Side-chain recognition at the surface of a STAS domain-containing protein

The surface covered by the binder was a patchwork of loops and short helical stretches on a STAS domain-containing protein from Cytophagales, with nonpolar side chains lying among charged ones. The binder was a 63-residue miniprotein of three helices.

Target sequence: MKSFTDIIRRQFNLLLSVFTFGESENENNEEITISNNCSGNMDTVGDVQYLYLTIQGVLDPDEFEKIMEWGLEKISKGNINIIINSSDLRAMPGQSIKYMEEEWLPNALKENIKLIVFIRPKDLFGYISLESISKRYPIINYKFVPSLLDAQLEILKAN

Starting binder sequence: MKISKEELERLLEEKVDELAEEYREDSGSSSADVDEFKEEFYEVLYDYFEDNPEDLEEYLEEN

The predicted pose of the binder on its target:
Amino acid sequence: MKSFTDIIRRQFNLLLSVFTFGESENENNEEITISNNCSGNMDTVGDVQYLYLTIQGVLDPDEFEKIMEWGLEKISKGNINIIINSSDLRAMPGQSIKYMEEEWLPNALKENIKLIVFIRPKDLFGYISLESISKRYPIINYKFVPSLLDAQLEILKAN
Amino acid sequence: MKISKEELERLLEEKVDELAEEYREDSGSSSADVDEFKEEFYEVLYDYFEDNPEDLEEYLEEN
């Protein structure tokens, strides 16, 4: 027997799905857009799948945490290859650096992440933000490379 | 390049103010959140250049 409550719940979930789509980029298993500054997708080089995250500008802590939590969900499903495109990153707030040190990186390590490949920020201050993370959480290996091609080569070397 | 500690602090404060304005414009954050960003990021930059003075010299030559 289909209850009236079940019908209403299905209609509400459908409406919520449409509402979410209309306010932000569509979230699915392979890609997400949080903002102009924070987005992600799964991608492939050769036979190797990797998580591709893009962060740019001066990051908003809430947007950054959303994209990184999406990344952690993909990692929890066995996706251990990570490229972070930070080429246009200008700065990361201290709150976001602390979040990475205290929450995100420990959880990523628990999921067997041992290498993170950054496409190096062109801006020195963007680079300093990420370098601060690497000094605060040095257990994970960090590689800064100048291009997506170089990042893909690092992923291939690791596999 | 050899600059005084006071000149370093002034240059970093100027850059942090620039980035804080970009932060405010991009996020719409409150004045208190922007002030917190400035204090925290200033510390990050200061600690970095204290440990890496050669990178400060390179930045100044290029800018």
């Amino acid at each position: 027997m289909k209850s009236f409550t079940d019908i209403i719940r299905r209609q509400f979930n459908l409406l919520l799905s449409v509402f979410t789509f209309g306010e932000s980029e569509n979230e699915n298993n392979e890609e997400i857009t949080i903002s102009n500054n924070c987005s992600g997708n799964m991608d492939t080089v050769g036979d190797v799948q990797y998580l591709y995250l893009t962060i740019q500008g001066v990051l908003d802590p809430d947007e950054f945490e959303k994209i990184m939590e999406w990344g952690l969900e993909k990692i929890s499903k066995g996706n251990i290859n990570i490229i972070i495109n930070s080429s246009d990153l200008r700065a990361m707030p201290g709150q976001s650096i602390k979040y990475m040190e205290e929450e995100w990186l420990p959880n990523a390590l628990k999921e067997n992440i041992k290498l993170i490949v950054f496409i190096r920020p062109k801006d020195l201050f963007g680079y300093i933000s990420l370098e601060s993370i690497s000094k605060r959480y040095p257990i994970i290996n960090y590689k800064f490379v100048p291009s997506l091609l170089d990042a893909q080569l690092e992923i291939l070397k690791a596999n | 390049m050899k600059i005084s500690k006071e000149e370093l602090e002034r240059l970093l404060e100027e850059k942090v103010d620039e980035l804080a304005e970009e932060y405010r414009e991009d996020s719409g954050s409150s004045s208190a959140d922007v002030d917190e960003f400035k204090e925290e990021f200033y510390e990050v930059l200061y600690d970095y250049f204290e440990d890496n003075p050669e990178d400060l010299e390179e930045y100044l030559e290029e800018n």

On the target, loops presented Val58, Arg90, Ala91 and Pro93, while a helical stretch presented Leu124, Phe125, Ile128 and Glu131. All structures were predicted, and each effect came from comparing modelled interfaces rather than from measurement. Every design was made from, and judged against, the best sequence up to that point, called the parent sequence.

1. Asp26Asn, in the binder's first helix, was predicted to strengthen binding greatly. The aspartate had only grazed target Asn37 and Val58, whereas the asparagine formed a hydrogen bond to the Val58 backbone. The two side chains are nearly the same size, but an amide can donate a hydrogen bond and a carboxylate cannot, which probably explained the gain. This design became the parent sequence.

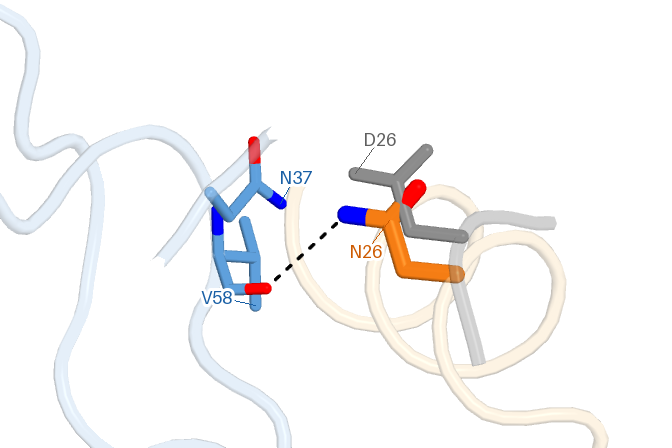
Asp26Asn beside target Asn37 and Val58, with the old side chain in gray, the new one in orange and the target's residues in blue. Dashes in these pictures mark polar contacts in a single prediction; the description keeps to bonds found in a majority of the models.

2. Asn52Tyr, in the loop after the second helix, and Tyr59Trp, in the third helix, together gave a better predicted binder. Position 52 remained peripheral, trading a faint contact with target Lys135 for one with Glu131. The tryptophan lay against target Leu124 and Phe125 as the tyrosine had, and its larger ring may have covered them more fully. Elsewhere, binder Leu12 reached target Phe125 as binder Phe49 left it, and binder Lys15 formed a salt bridge with target Asp123. Neither replacement could be credited alone, and both were carried forward.

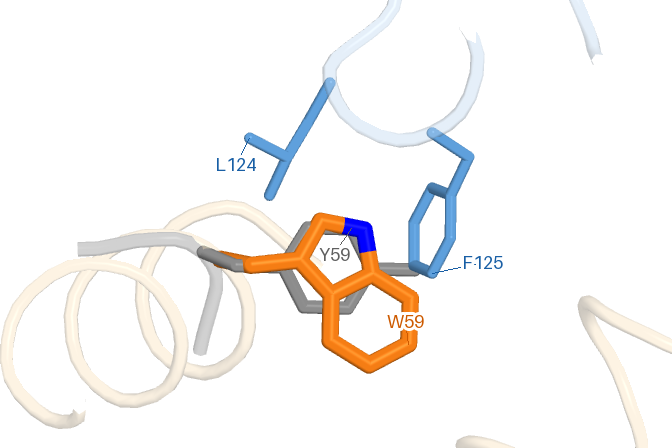
Tyr59Trp next to target Leu124 and Phe125.

3. Leu12Lys in the first helix, with Tyr48Pro and Asp51Gln in the second, scored far below the parent sequence. The binder could no longer be placed reliably on the target. In the parent, Leu12 had rested on target Phe125, Tyr48 had covered target Tyr127, Ile128 and Glu131, and Asp51 had paired with target Lys135. A charge next to an aromatic patch, a helix-breaking proline and the loss of an ion pair were all plausible causes. The design was discarded.

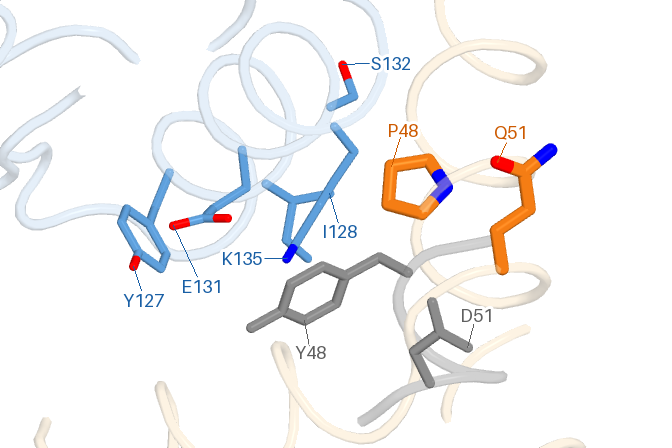
Tyr48Pro and Asp51Gln near target Tyr127, Ile128, Glu131 and Lys135.

4. Leu19Phe and Glu22Gln in the first helix, with Phe37Tyr in the second, were computed to be highly unfavorable and were dropped. No dependable arrangement of the complex emerged. All three original residues had touched target Val58. Leu19 had also met target Arg90 and Ala91, and Phe37 target Pro93, while Glu22 had made a salt bridge with Arg90 and a hydrogen bond to the Val58 backbone. Added bulk or lost charge could have disrupted this cluster.

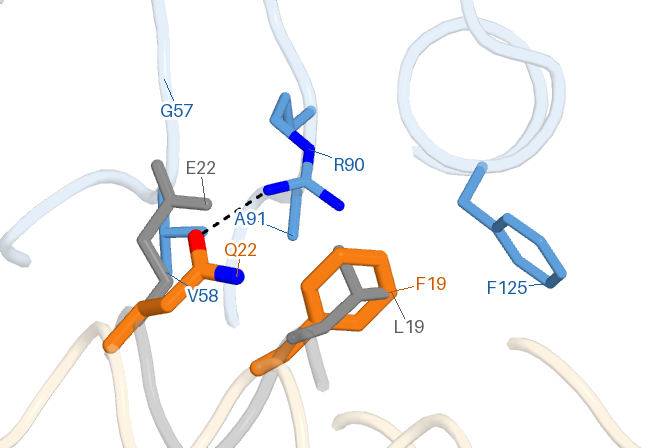
Leu19Phe and Glu22Gln by target Val58, Arg90, Ala91 and Phe125.

5. With Glu22Arg in the first helix and Glu40Asn in the second, the design was predicted to bind far more weakly. Its position on the target was uncertain. Arginine put a positive charge where the glutamate had paired with target Arg90, so repulsion was a likely contributor. The shorter asparagine may also have failed to reach target Gly94, whose backbone Glu40 had hydrogen bonded. The parent sequence was kept.

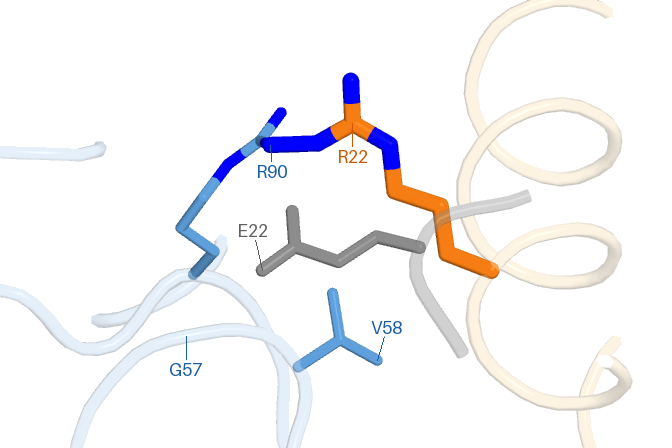
Glu22Arg near target Gly57, Val58 and Arg90.

6. Phe37Tyr alone, in the second helix, made a much poorer predicted binder. The ring still sat against target Val58 and Pro93, and the tyrosine added a hydrogen bond to the backbone of target Leu59. Binder Tyr23 and Glu40 also gained contacts, with target Asp60 and Gln95 respectively. However, binder Leu19 lost its contact with Val58, Glu22 its hydrogen bond there, and Leu12 its contact with target Phe125. Accommodating the hydroxyl apparently shifted the first helix, at a cost greater than the new bond was worth. The phenylalanine stayed.

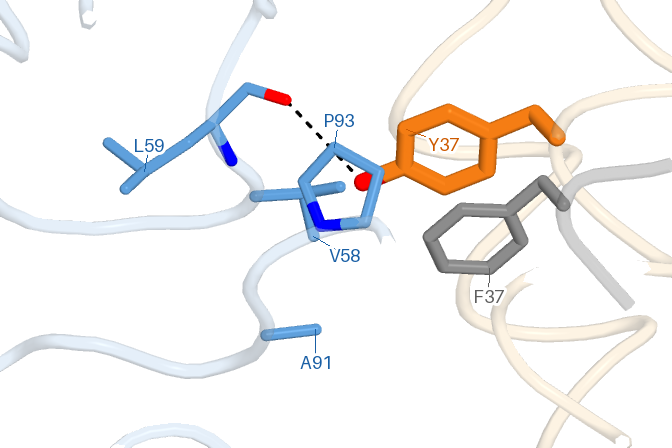
Phe37Tyr among target Val58, Leu59, Ala91 and Pro93.

7. Glu22Asp, in the first helix, was predicted to weaken binding. The aspartate kept the salt bridge with target Arg90 and still touched target Val58, but the hydrogen bond to the Val58 backbone disappeared. Charge alone therefore seemed insufficient, and the extra methylene of glutamate probably let it serve both partners. The replacement was not adopted.

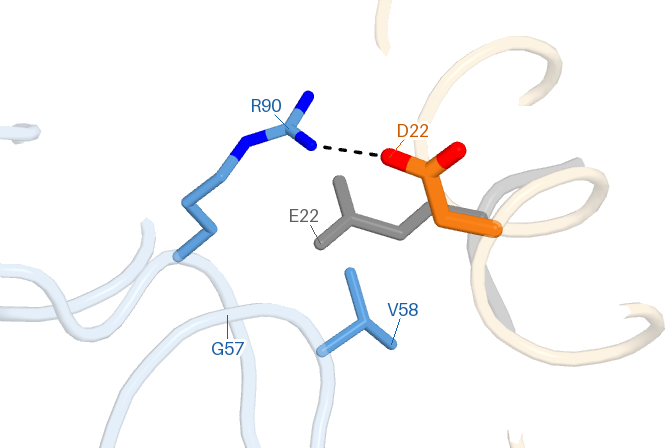
Glu22Asp beside target Gly57, Val58 and Arg90.

8. Glu18Leu combined with Glu22Asp, both in the first helix, scored below the parent sequence. Asp22 behaved as before, and Leu18 gave up the glutamate's salt bridge with target Arg90 without finding another partner. Binder Leu12 left target Phe125, and binder Lys15 moved away from the like charge of Arg90. Because Glu22Asp had been unfavorable by itself, the design showed no clear separate cost for Glu18Leu. Both glutamates were retained.

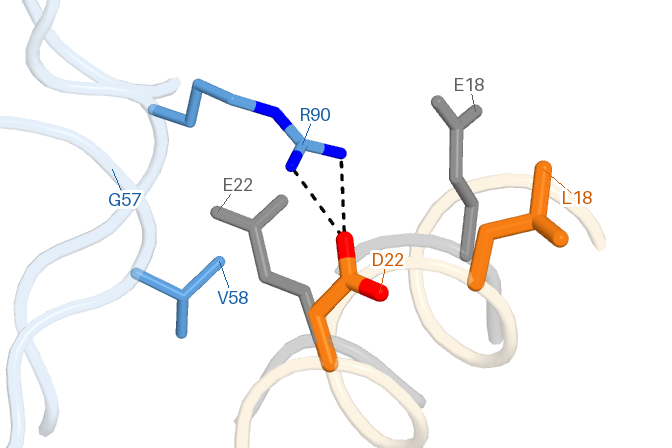
Glu18Leu and Glu22Asp near target Val58 and Arg90.

9. Glu40Gly, in the second helix, was computed to be unfavorable. The glutamate had lain against target Gly94 and hydrogen bonded to its backbone, while the glycine made no lasting contact. Losing that reach was the simplest explanation, although glycine also tends to destabilize helices. The parent sequence was unchanged.

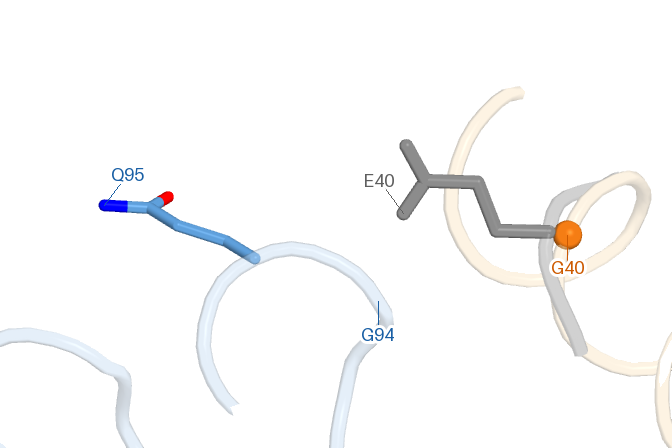
Glu40Gly opposite target Gly94 and Gln95.

10. Asn26Asp, Tyr48His and Trp59Tyr, one in each helix, were predicted to weaken binding severely. The modelled complex was too uncertain for new contacts to be assigned. The replacements removed the amide that had bonded to the backbone of target Val58, shrank the ring over target Tyr127, Ile128 and Glu131, and shrank the one over target Leu124 and Phe125. The first reversed the gain of design 1 and probably contributed. None was carried forward.

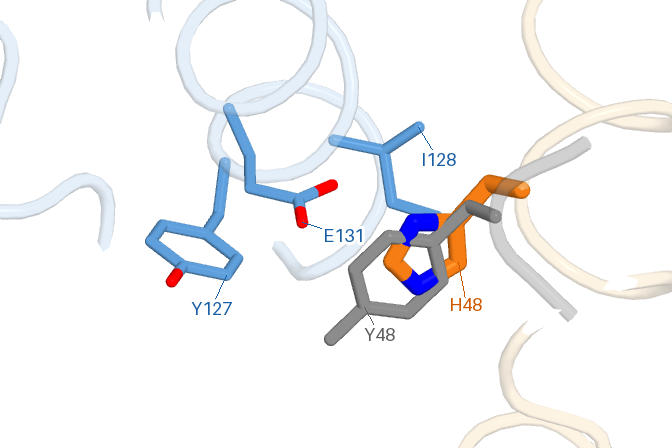
Tyr48His near target Tyr127, Ile128 and Glu131.

11. Leu12Trp and Leu19Val, in the first helix, yielded a poorer predicted binder. Unlike the leucine, Trp12 did not settle against target Phe125, and binder Trp59 lost its contact with that residue too. Val19 still touched target Val58 but no longer reached Arg90 or Ala91. One side chain seemed too bulky and the other too short, though their effects could not be separated. Both leucines remained.

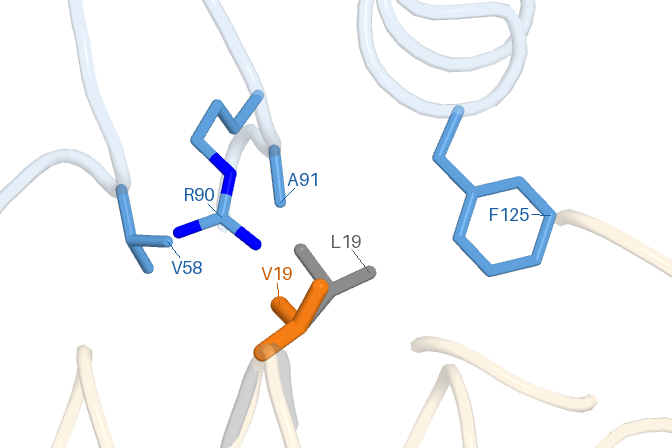
Leu19Val near target Val58, Arg90, Ala91 and Phe125.

12. Glu13Ser and Asn26Asp in the first helix, with Tyr48His in the second, gave a design expected to bind more weakly, and it was set aside. Position 13 was off the interface throughout. Asp26 lost the backbone hydrogen bond and merely brushed target Asn37, Val58 and Asp60. His48 left target Tyr127 but stayed against Ile128 and Glu131, hydrogen bonding to the latter, and binder Asp47 gained a salt bridge with target Lys135. These additions apparently did not offset the losses. The decline was milder than in design 10, which suggested some value in Trp59, although the two designs also differed at position 13.

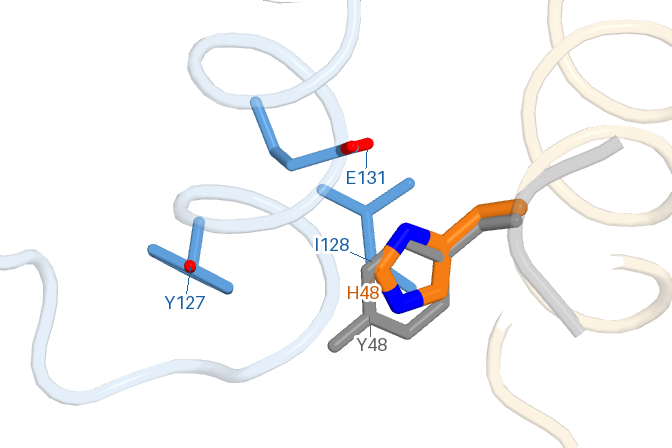
Tyr48His alongside target Tyr127, Ile128 and Glu131.

13. Glu6Lys and Glu13Ser in the first helix, with Ser31Asp in the second, scored far above the parent sequence. None of these positions held a lasting contact with the target before or after, so the contacts did not explain the result. Altered surface charge or helix stability may have played a part, but no single replacement could be credited. This design became the parent sequence.

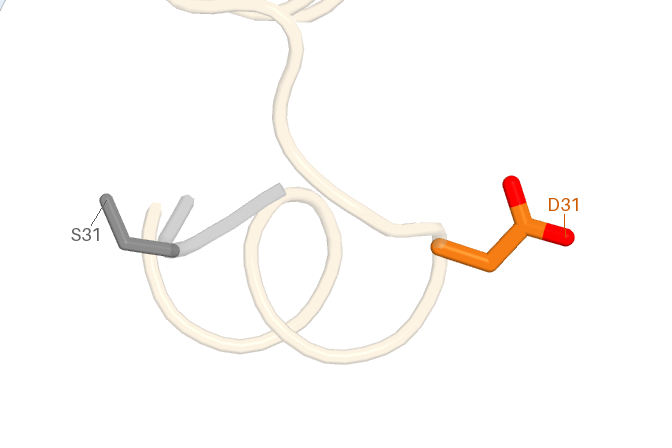
Ser31Asp, with the old binder laid onto the new pose and no target residue close enough to be drawn.

14. Glu14Lys, in the first helix, left predicted binding essentially unchanged. Neither side chain engaged the target. Binder Glu18 lost its salt bridge with target Arg90 at no evident cost, suggesting that this pairing was dispensable. Making the binder less negative was thus not sufficient for a gain, and the replacement was not kept.

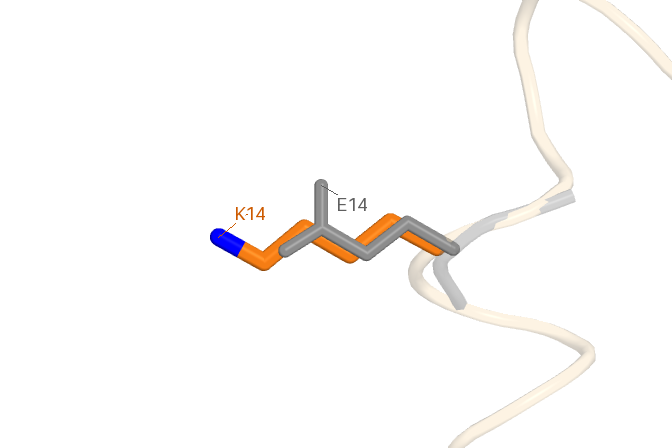
Glu14Lys, with no target residue close enough to be drawn.

15. Phe41Leu and Phe49Tyr, in the second helix, were together computed to be strongly unfavorable. Leu41 retained target Phe125 but lost Ala91, and Tyr49 gave up the phenylalanine's contacts with target Leu124 and Ile128. Binder Val44 gained a contact with Ile128, but binder Leu12, Tyr23 and Ser27 came away from target Phe125, Pro61 and Asp60, respectively. A smaller side chain and a more polar one probably fitted this nonpolar surface less well, loosening the first helix too. The design was discarded.

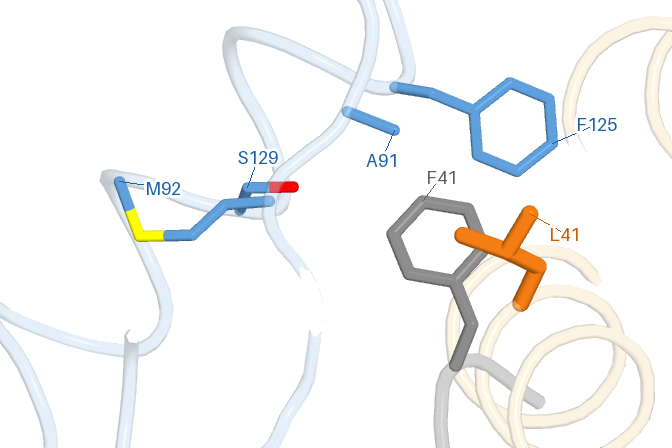
Phe41Leu near target Ala91, Met92, Phe125 and Ser129.

16. Glu22Ala and Asn26Ile, in the first helix, were predicted to make binding much weaker. Ala22 still touched target Val58 but lost the salt bridge with Arg90, and Ile26 lay against target Asp60. Neither could reproduce the hydrogen bonds to the Val58 backbone. Binder Leu19 also parted from Val58, and binder Ser27 from Asp60. Nonpolar contact seemed a poor substitute for polar recognition of this loop, and the parent sequence was retained.

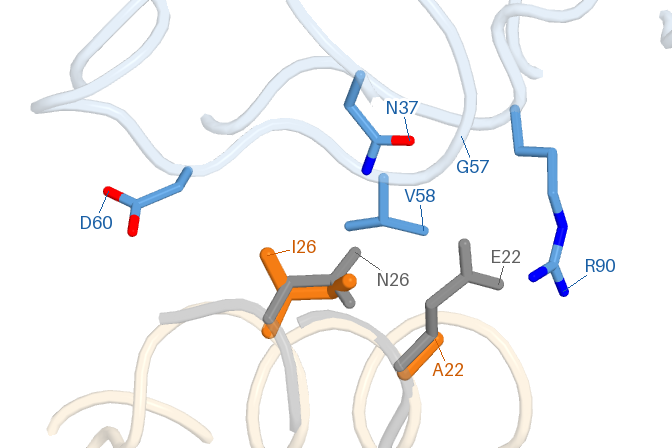
Glu22Ala and Asn26Ile beside target Asn37, Val58, Asp60 and Arg90.

Design 13 was the best overall. It carried Glu6Lys, Glu13Ser, Asp26Asn, Ser31Asp, Asn52Tyr and Tyr59Trp, had a confidently modelled interface, and was predicted to bind far more tightly than the starting sequence.

Final binder sequence: MKISKKELERLLSEKVDELAEEYRENSGSSDADVDEFKEEFYEVLYDYFEDYPEDLEEWLEEN

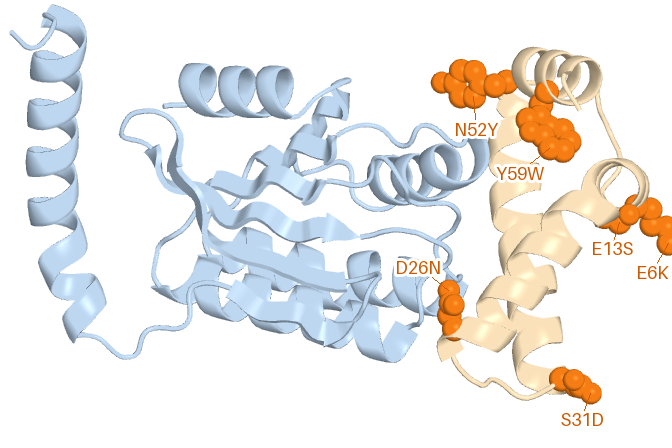
The whole final complex, with the target in pale blue, the binder in pale orange and the side chains that differ from the start as orange spheres.

The predictions favored polar side chains of the proper reach at the target's Val58 loop: an asparagine at binder position 26 to bond to the backbone, and a glutamate at 22 to engage both that backbone and target Arg90. They also favored phenylalanine at 37, against target Val58 and Pro93, and glutamate at 40, against target Gly94. Over the nonpolar surface running from target Ala91 to Leu124, Phe125 and Ile128, the preferred binder residues were Leu12, Leu19, Phe41, Tyr48, Phe49 and Trp59, although these were tested only in combinations. Lys6, Ser13 and Asp31 helped as a group, for reasons the contacts did not reveal. The changes to avoid were an aspartate at 26, a shorter or non-acidic residue at 22, a hydroxyl on the ring at 37, a glycine at 40, and sets of replacements that disturbed the nonpolar fit. A new hydrogen bond did not improve the prediction when established contacts were lost along with it.